# Mutating a minibinder against a bacterial Pleckstrin homology domain

The binder covered a largely hydrophobic patch, edged with charged residues, on a bacterial Pleckstrin homology domain-containing protein from Actinomycetota.

Target sequence: MAQVRRVGQDLEVRLTVGEKIAALRGDLRVPLSAVTAVDVVTEPLAAVTGARAPGLGLPGRAKIGTWRQRGRRTFAVARAHVPAVRIALSGQRDDVLIVSLPDAEAVAASLRAPAQG

Starting 63-residue minibinder: MSFYEWFIEAARVIFKEFPSEKERKEAYKVVKAFALNRGYSEEEIDEYWERAVKFVKEELANQ

Modelled complex:
């Protein structure tokens, strides 16, 4: 499954090989200073709205890739029945990240915590 | 996007994200699995992939 973590002053989203192929995209790295909001969504497929950029989907119920709605870009690795962290960004390629994780609440709490230092 | 265009984009990702031939071969297995699920034959997939890789290599050689 995909991973979301703090790495120094950055937020890193590491994708599996299959996720990179499905999304036609590599791992993501954005400054933590660009994060404007973090929450957890229990229905992540419903949270991914708009028109999907071209690509191939994975088997099963998942939304992986980039969605656009009214100029807003959402990068998603969203899987049915797996709660996701939702991360709002300022000044980045994507406006929102939605990533299903087995530990979404813990990751969201980590991202809301003050920087160490 | 056409299926051939998808192979081109997949090849671009593979050459960018996977620097070794070993890693690229593993990534291609995933590309093949996606294409098989769409109903293409292995022979068609290999042909599309060869064309896409040639296109991407020529693209990279020109820059």

On the target, the patch comprised helical residues V17, K20, I21 and A22, a loop running through L24, G26 and D27, and strand residues P54 and L56. The binder faced it with two helices and their connecting loop. All structures and binding outcomes here were predicted by a computer model, and none was measured. Each mutant was built from and compared with the incumbent, the best design up to that point.

## 1. F3→W

Binder F3, early in helix 1, had no steady contact with the target. Tryptophan there left the ranking essentially unchanged, and the starting design remained the incumbent. W3 reached target L56, but this extra hydrophobic contact brought no evident gain.

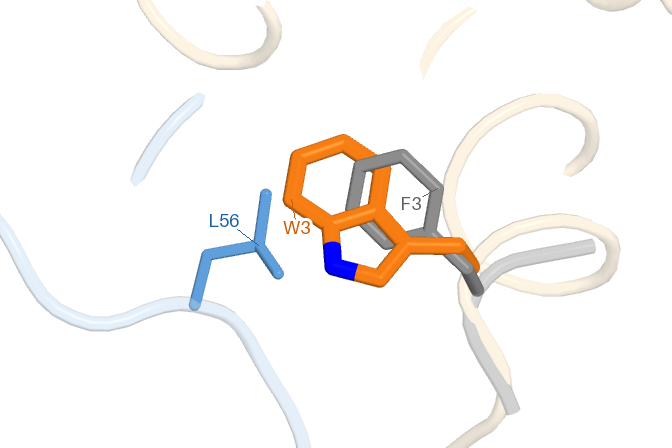
F3→W beside target L56, with the old side chain gray, the new one orange and target residues blue. These views use one predicted model apiece and draw its polar contacts as dashes; some don't hold up in repeat predictions, and the text doesn't count them.

## 2. F18→V and R38→I

Binder F18, in the connecting loop, rested on target V17, while R38 in helix 2 lay against target L56. The double mutant ranked far lower and was dropped. The model found no reliable placement for it. Both replacements are shorter and branch near the backbone, so lost reach was plausible at either site.

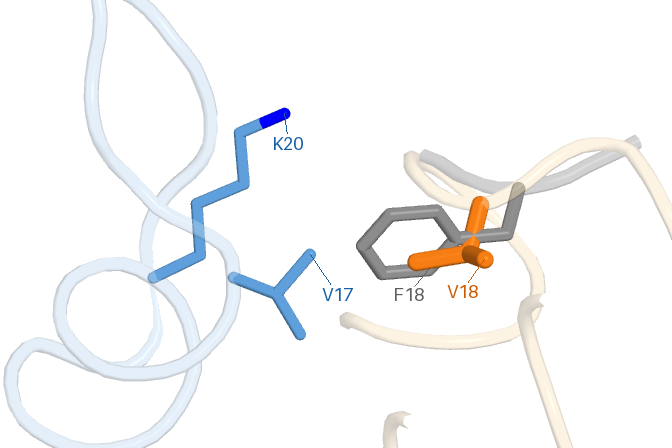
F18→V with target V17 and K20.

## 3. F34→M

From helix 2, binder F34 contacted target I21, A22, L56 and L58. Methionine made no appreciable difference to predicted binding and was not retained. M34 kept all of these but L58, and binder I14 lost touch with target I21. A flexible hydrophobic chain could apparently stand in for the ring.

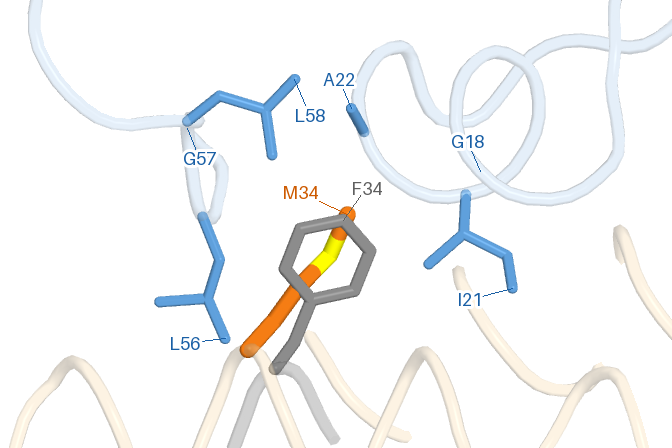
F34→M among target G18, I21, A22, L56, G57 and L58.

## 4. E9→K

Binder E9, in helix 1, leaned on target L24. The charge-reversed mutant ranked about level with the incumbent, which stayed. K9 also touched L24, suggesting that this contact used the side chain's hydrocarbon stem more than its charged tip.

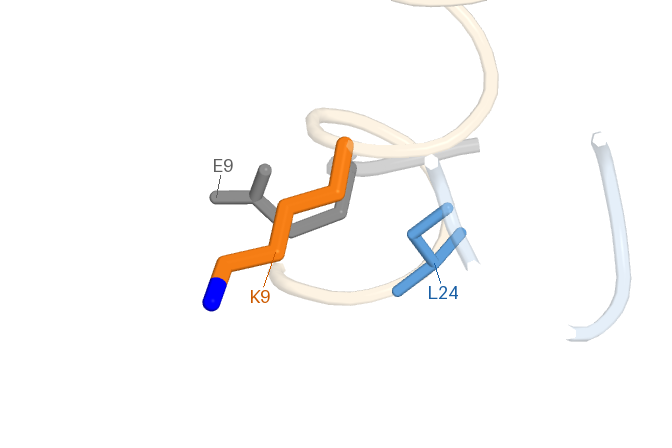
E9→K next to target L24.

## 5. E9→R and V31→A

Binder E9, against target L24, was mutated together with V31, which met target I21 from helix 2. The pair was predicted to improve binding, and this mutant became the incumbent. R9 and A31 kept the same partners, while binder F34 lost its contact with target L56. The contacts did not explain the gain, and neither mutation was tested alone.

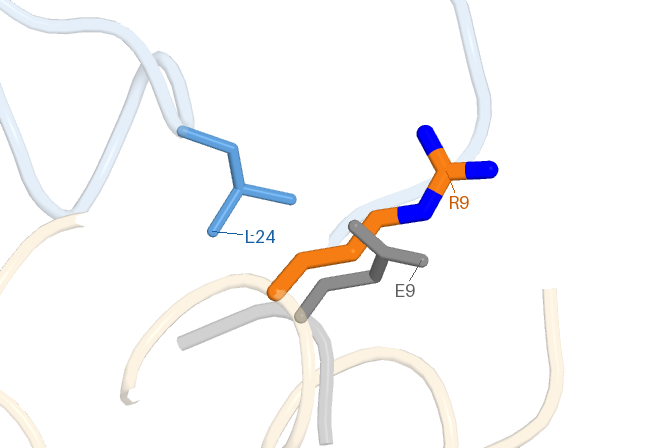
E9→R next to target L24.

## 6. W6→R and E17→K

In helix 1, binder W6 had spanned target I21, L24, G55 and L56 in the starting design. Binder E17 touched target K20 and G26 and formed a salt bridge with K20, although it lay near the like-charged target D27. Together the mutations were expected to hurt binding severely, and they were discarded. No dependable pose emerged. Putting a charge on the hydrophobic patch and setting lysine against lysine could each have contributed.

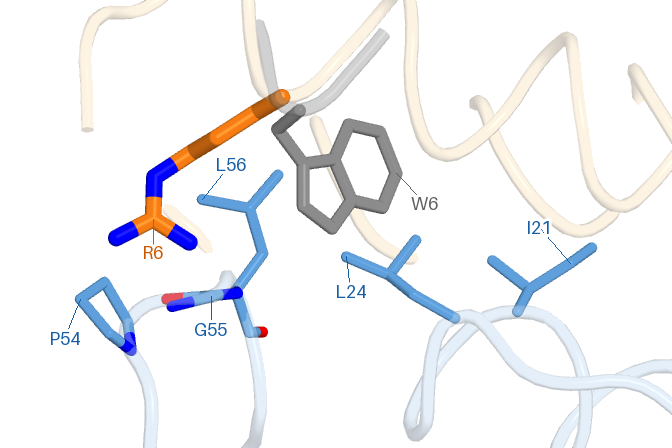
W6→R overlaid on the incumbent's pose, with target I21, L24, P54, G55 and L56.

## 7. A27→L

Binder A27, in helix 2, only grazed target V17 and I21. With leucine the design ranked far lower, so alanine stayed. The model could not settle on a bound arrangement, perhaps because the gap was too narrow for a larger side chain.

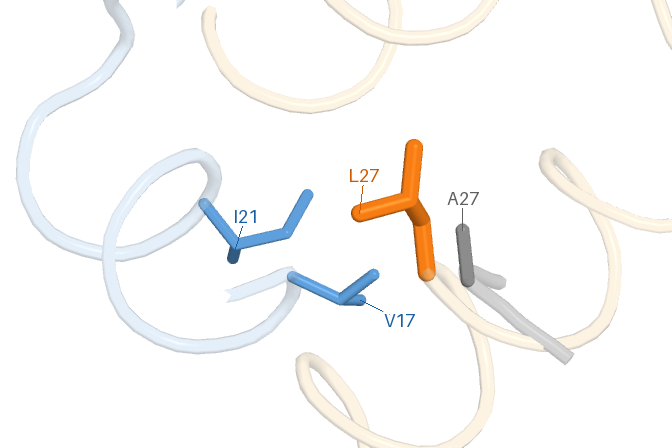
A27→L facing target V17 and I21.

## 8. E17→Y

This time binder E17, the salt-bridge partner of target K20 and a neighbor of target G26, was mutated alone. Tyrosine was predicted to impair binding greatly and was rejected. Y17 touched only G26. Removing the negative charge ended the repulsion from target D27, but the lost pairing with K20 probably mattered much more.

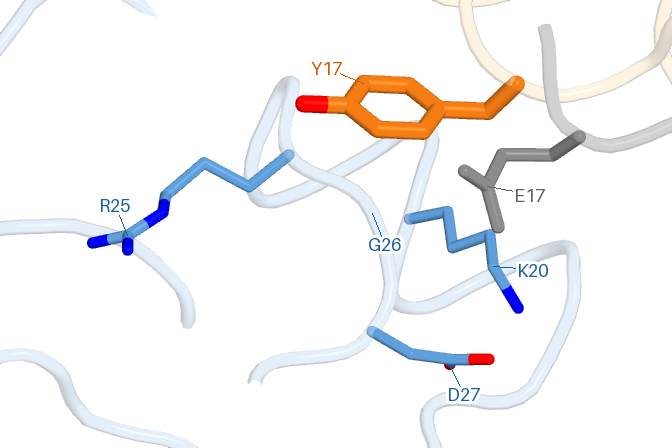
E17→Y with target K20, R25, G26 and D27.

## 9. F18→Y

In the incumbent, binder loop residue F18 lay against target V17 and K20. The tyrosine mutant ranked higher and took over as incumbent. Y18 preserved both contacts and added a hydrogen bond to K20. Its hydroxyl likely supplied a polar partner for the lysine without disturbing the fit of the ring.

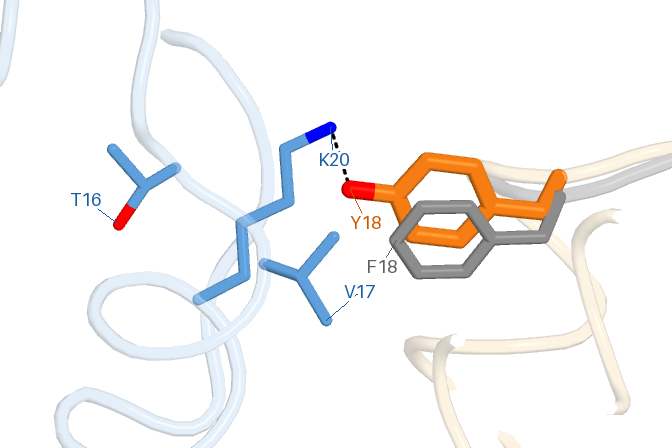
F18→Y with target T16, V17 and K20.

## 10. E17→R and V30→T

Besides its contacts with target K20 and G26, binder E17 now hydrogen-bonded to the backbone of target D27. Binder V30, in helix 2, sat on target V17 and I21. Predicted binding was greatly impaired in the double mutant, which was set aside. Its position on the target was uncertain. Losing the salt bridge was a likely cause, as in mutant 8, though threonine's hydroxyl may also have suited its hydrophobic neighbors poorly.

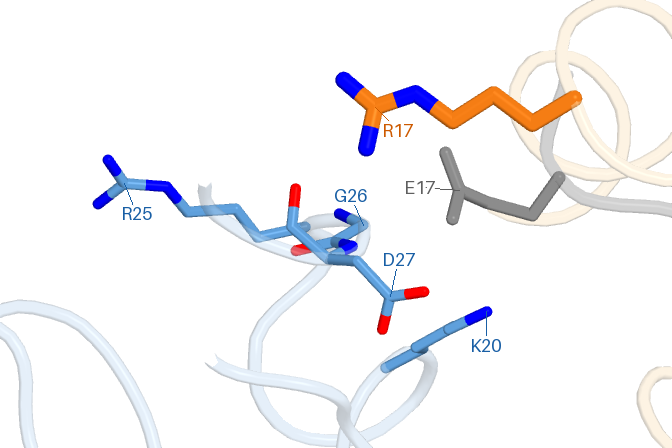
E17→R overlaid on the incumbent's pose, with target K20, R25, G26 and D27.

## 11. A27→Y

Binder A27, in marginal contact with target V17 and I21, was next replaced by an aromatic residue. This was expected to hurt binding badly, and the incumbent stood. As with leucine, no convincing complex was obtained, which supported the inference that this position had little room.

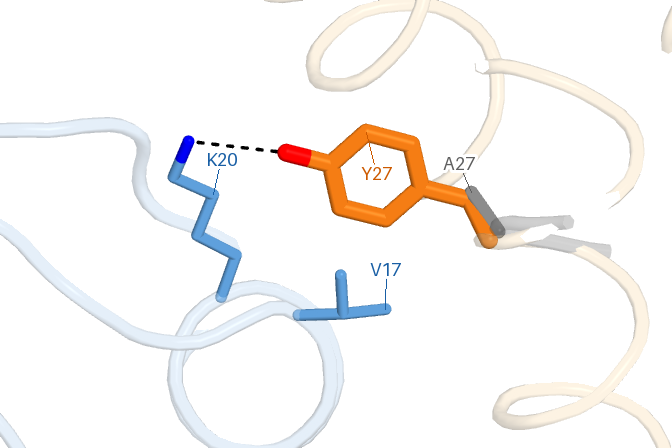
A27→Y near target V17 and K20.

## 12. M1→F and Y18→W

Binder M1, at the N-terminus, touched target P54, while binder Y18 contacted target V17 and K20 and hydrogen-bonded to the latter. The mutant ranked far below the incumbent and was not kept. It could not be placed with confidence. Tryptophan is bulkier than tyrosine and lacks its hydroxyl, but its effect could not be separated from that of F1.

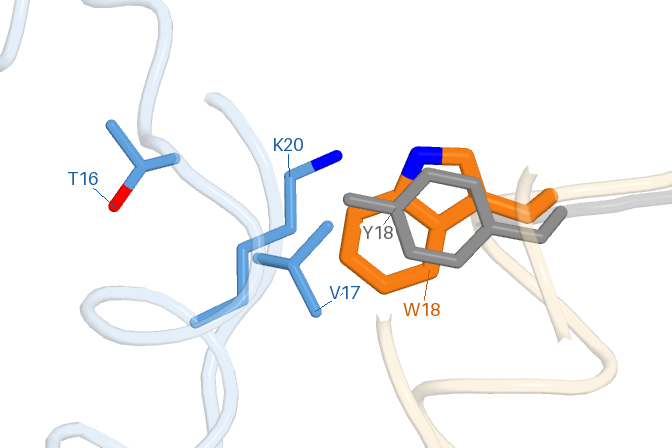
Y18→W overlaid on the incumbent's pose, with target T16, V17 and K20.

## 13. R9→K and Y18→W

Here the mutation of binder Y18, on target V17 and K20, was paired with one at binder R9, on target L24. The combination was predicted to impair binding sharply, leaving the incumbent in place. K9 and W18 kept those neighbors, but the hydrogen bond to K20 disappeared. Binder M1 lost target P54, binder W6 and R38 lost target L56, and binder I14 regained target I21. Since mutant 12 also carried W18, the larger ring was the likelier cause, although a cost from K9 was not excluded.

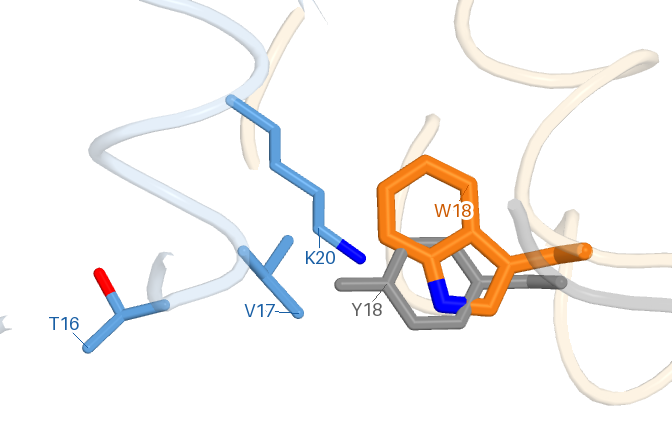
Y18→W with target T16, V17 and K20.

## 14. F3→R and K25→E

Neither binder F3 in helix 1 nor binder K25 in helix 2 touched the target consistently. Mutating both was expected to help binding, and the mutant became the incumbent. R3 and E25 made no steady contacts either, while target I21 gained binder I14 as a partner and lost binder V30. An indirect effect on helix packing or surface charge was possible, but the contacts gave no clear explanation.

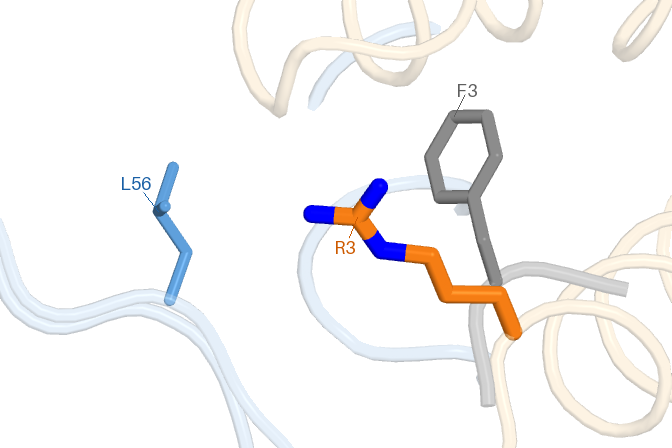
F3→R near target L56.

## 15. R38→M

By this stage binder R38, in helix 2, had no lasting contact with the target. The methionine mutant ranked lower, so arginine was retained. M38 reached target L56 and G57. Binder V30 and F34 picked up target I21 and G18, respectively, while binder I14 lost I21. The added contacts may have come with a less favorable seating of the helices.

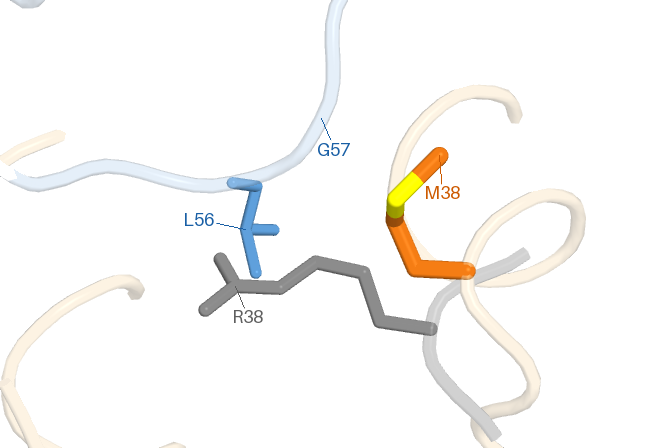
R38→M with target L56 and G57.

## 16. I14→Y

Binder I14, in helix 1, rested against target I21. Tyrosine was predicted to impair binding heavily and was not adopted. No reliable pose was found, possibly because the large, polar-tipped ring did not fit the close hydrophobic packing around I21.

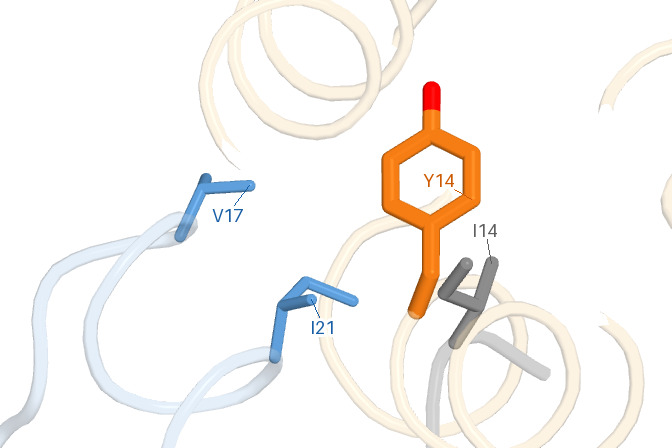
I14→Y with target V17 and I21.

## Final design and what the target favored

Mutant 14 was the best design overall. It carried F3→R, E9→R, F18→Y, K25→E and V31→A, ranked far higher than the start, and had a confidently predicted interface.

Final sequence: MSRYEWFIRAARVIFKEYPSEKEREEAYKVAKAFALNRGYSEEEIDEYWERAVKFVKEELANQ

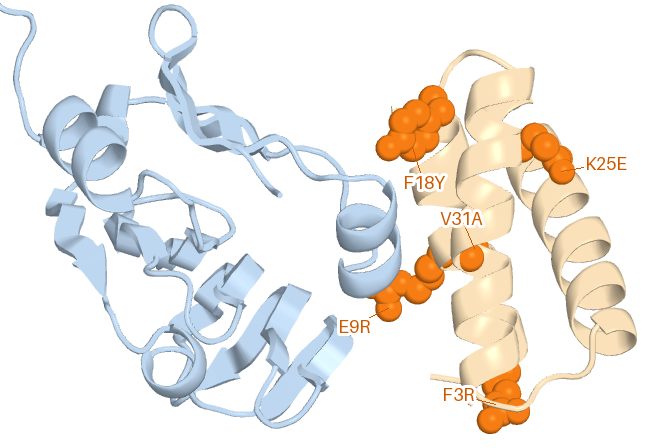
The final complex, with the target pale blue, the binder pale orange and side chains that differ from the start as orange spheres.

The predictions favored a hydrophobic face around target I21 and L24. Binder W6, I14, A31 and F34 surrounded I21, while M1, W6, V13 and the side chain of R9 covered L24. Binder V30 met target V17, and F34, for which methionine was an adequate substitute, extended to target A22 and L56. At the polar edge, the predictions favored two partners for target K20: a glutamate at binder position 17 for the salt bridge and a tyrosine at 18 for packing and a hydrogen bond.

They argued against replacing binder E17, enlarging A27 or putting tyrosine at 14. Tryptophan or valine at 18 and arginine at 6 also fared poorly, though only in double mutants. New contacts with target L56 from binder positions 3 or 38 brought no predicted benefit, and the preferred design had arginine at both.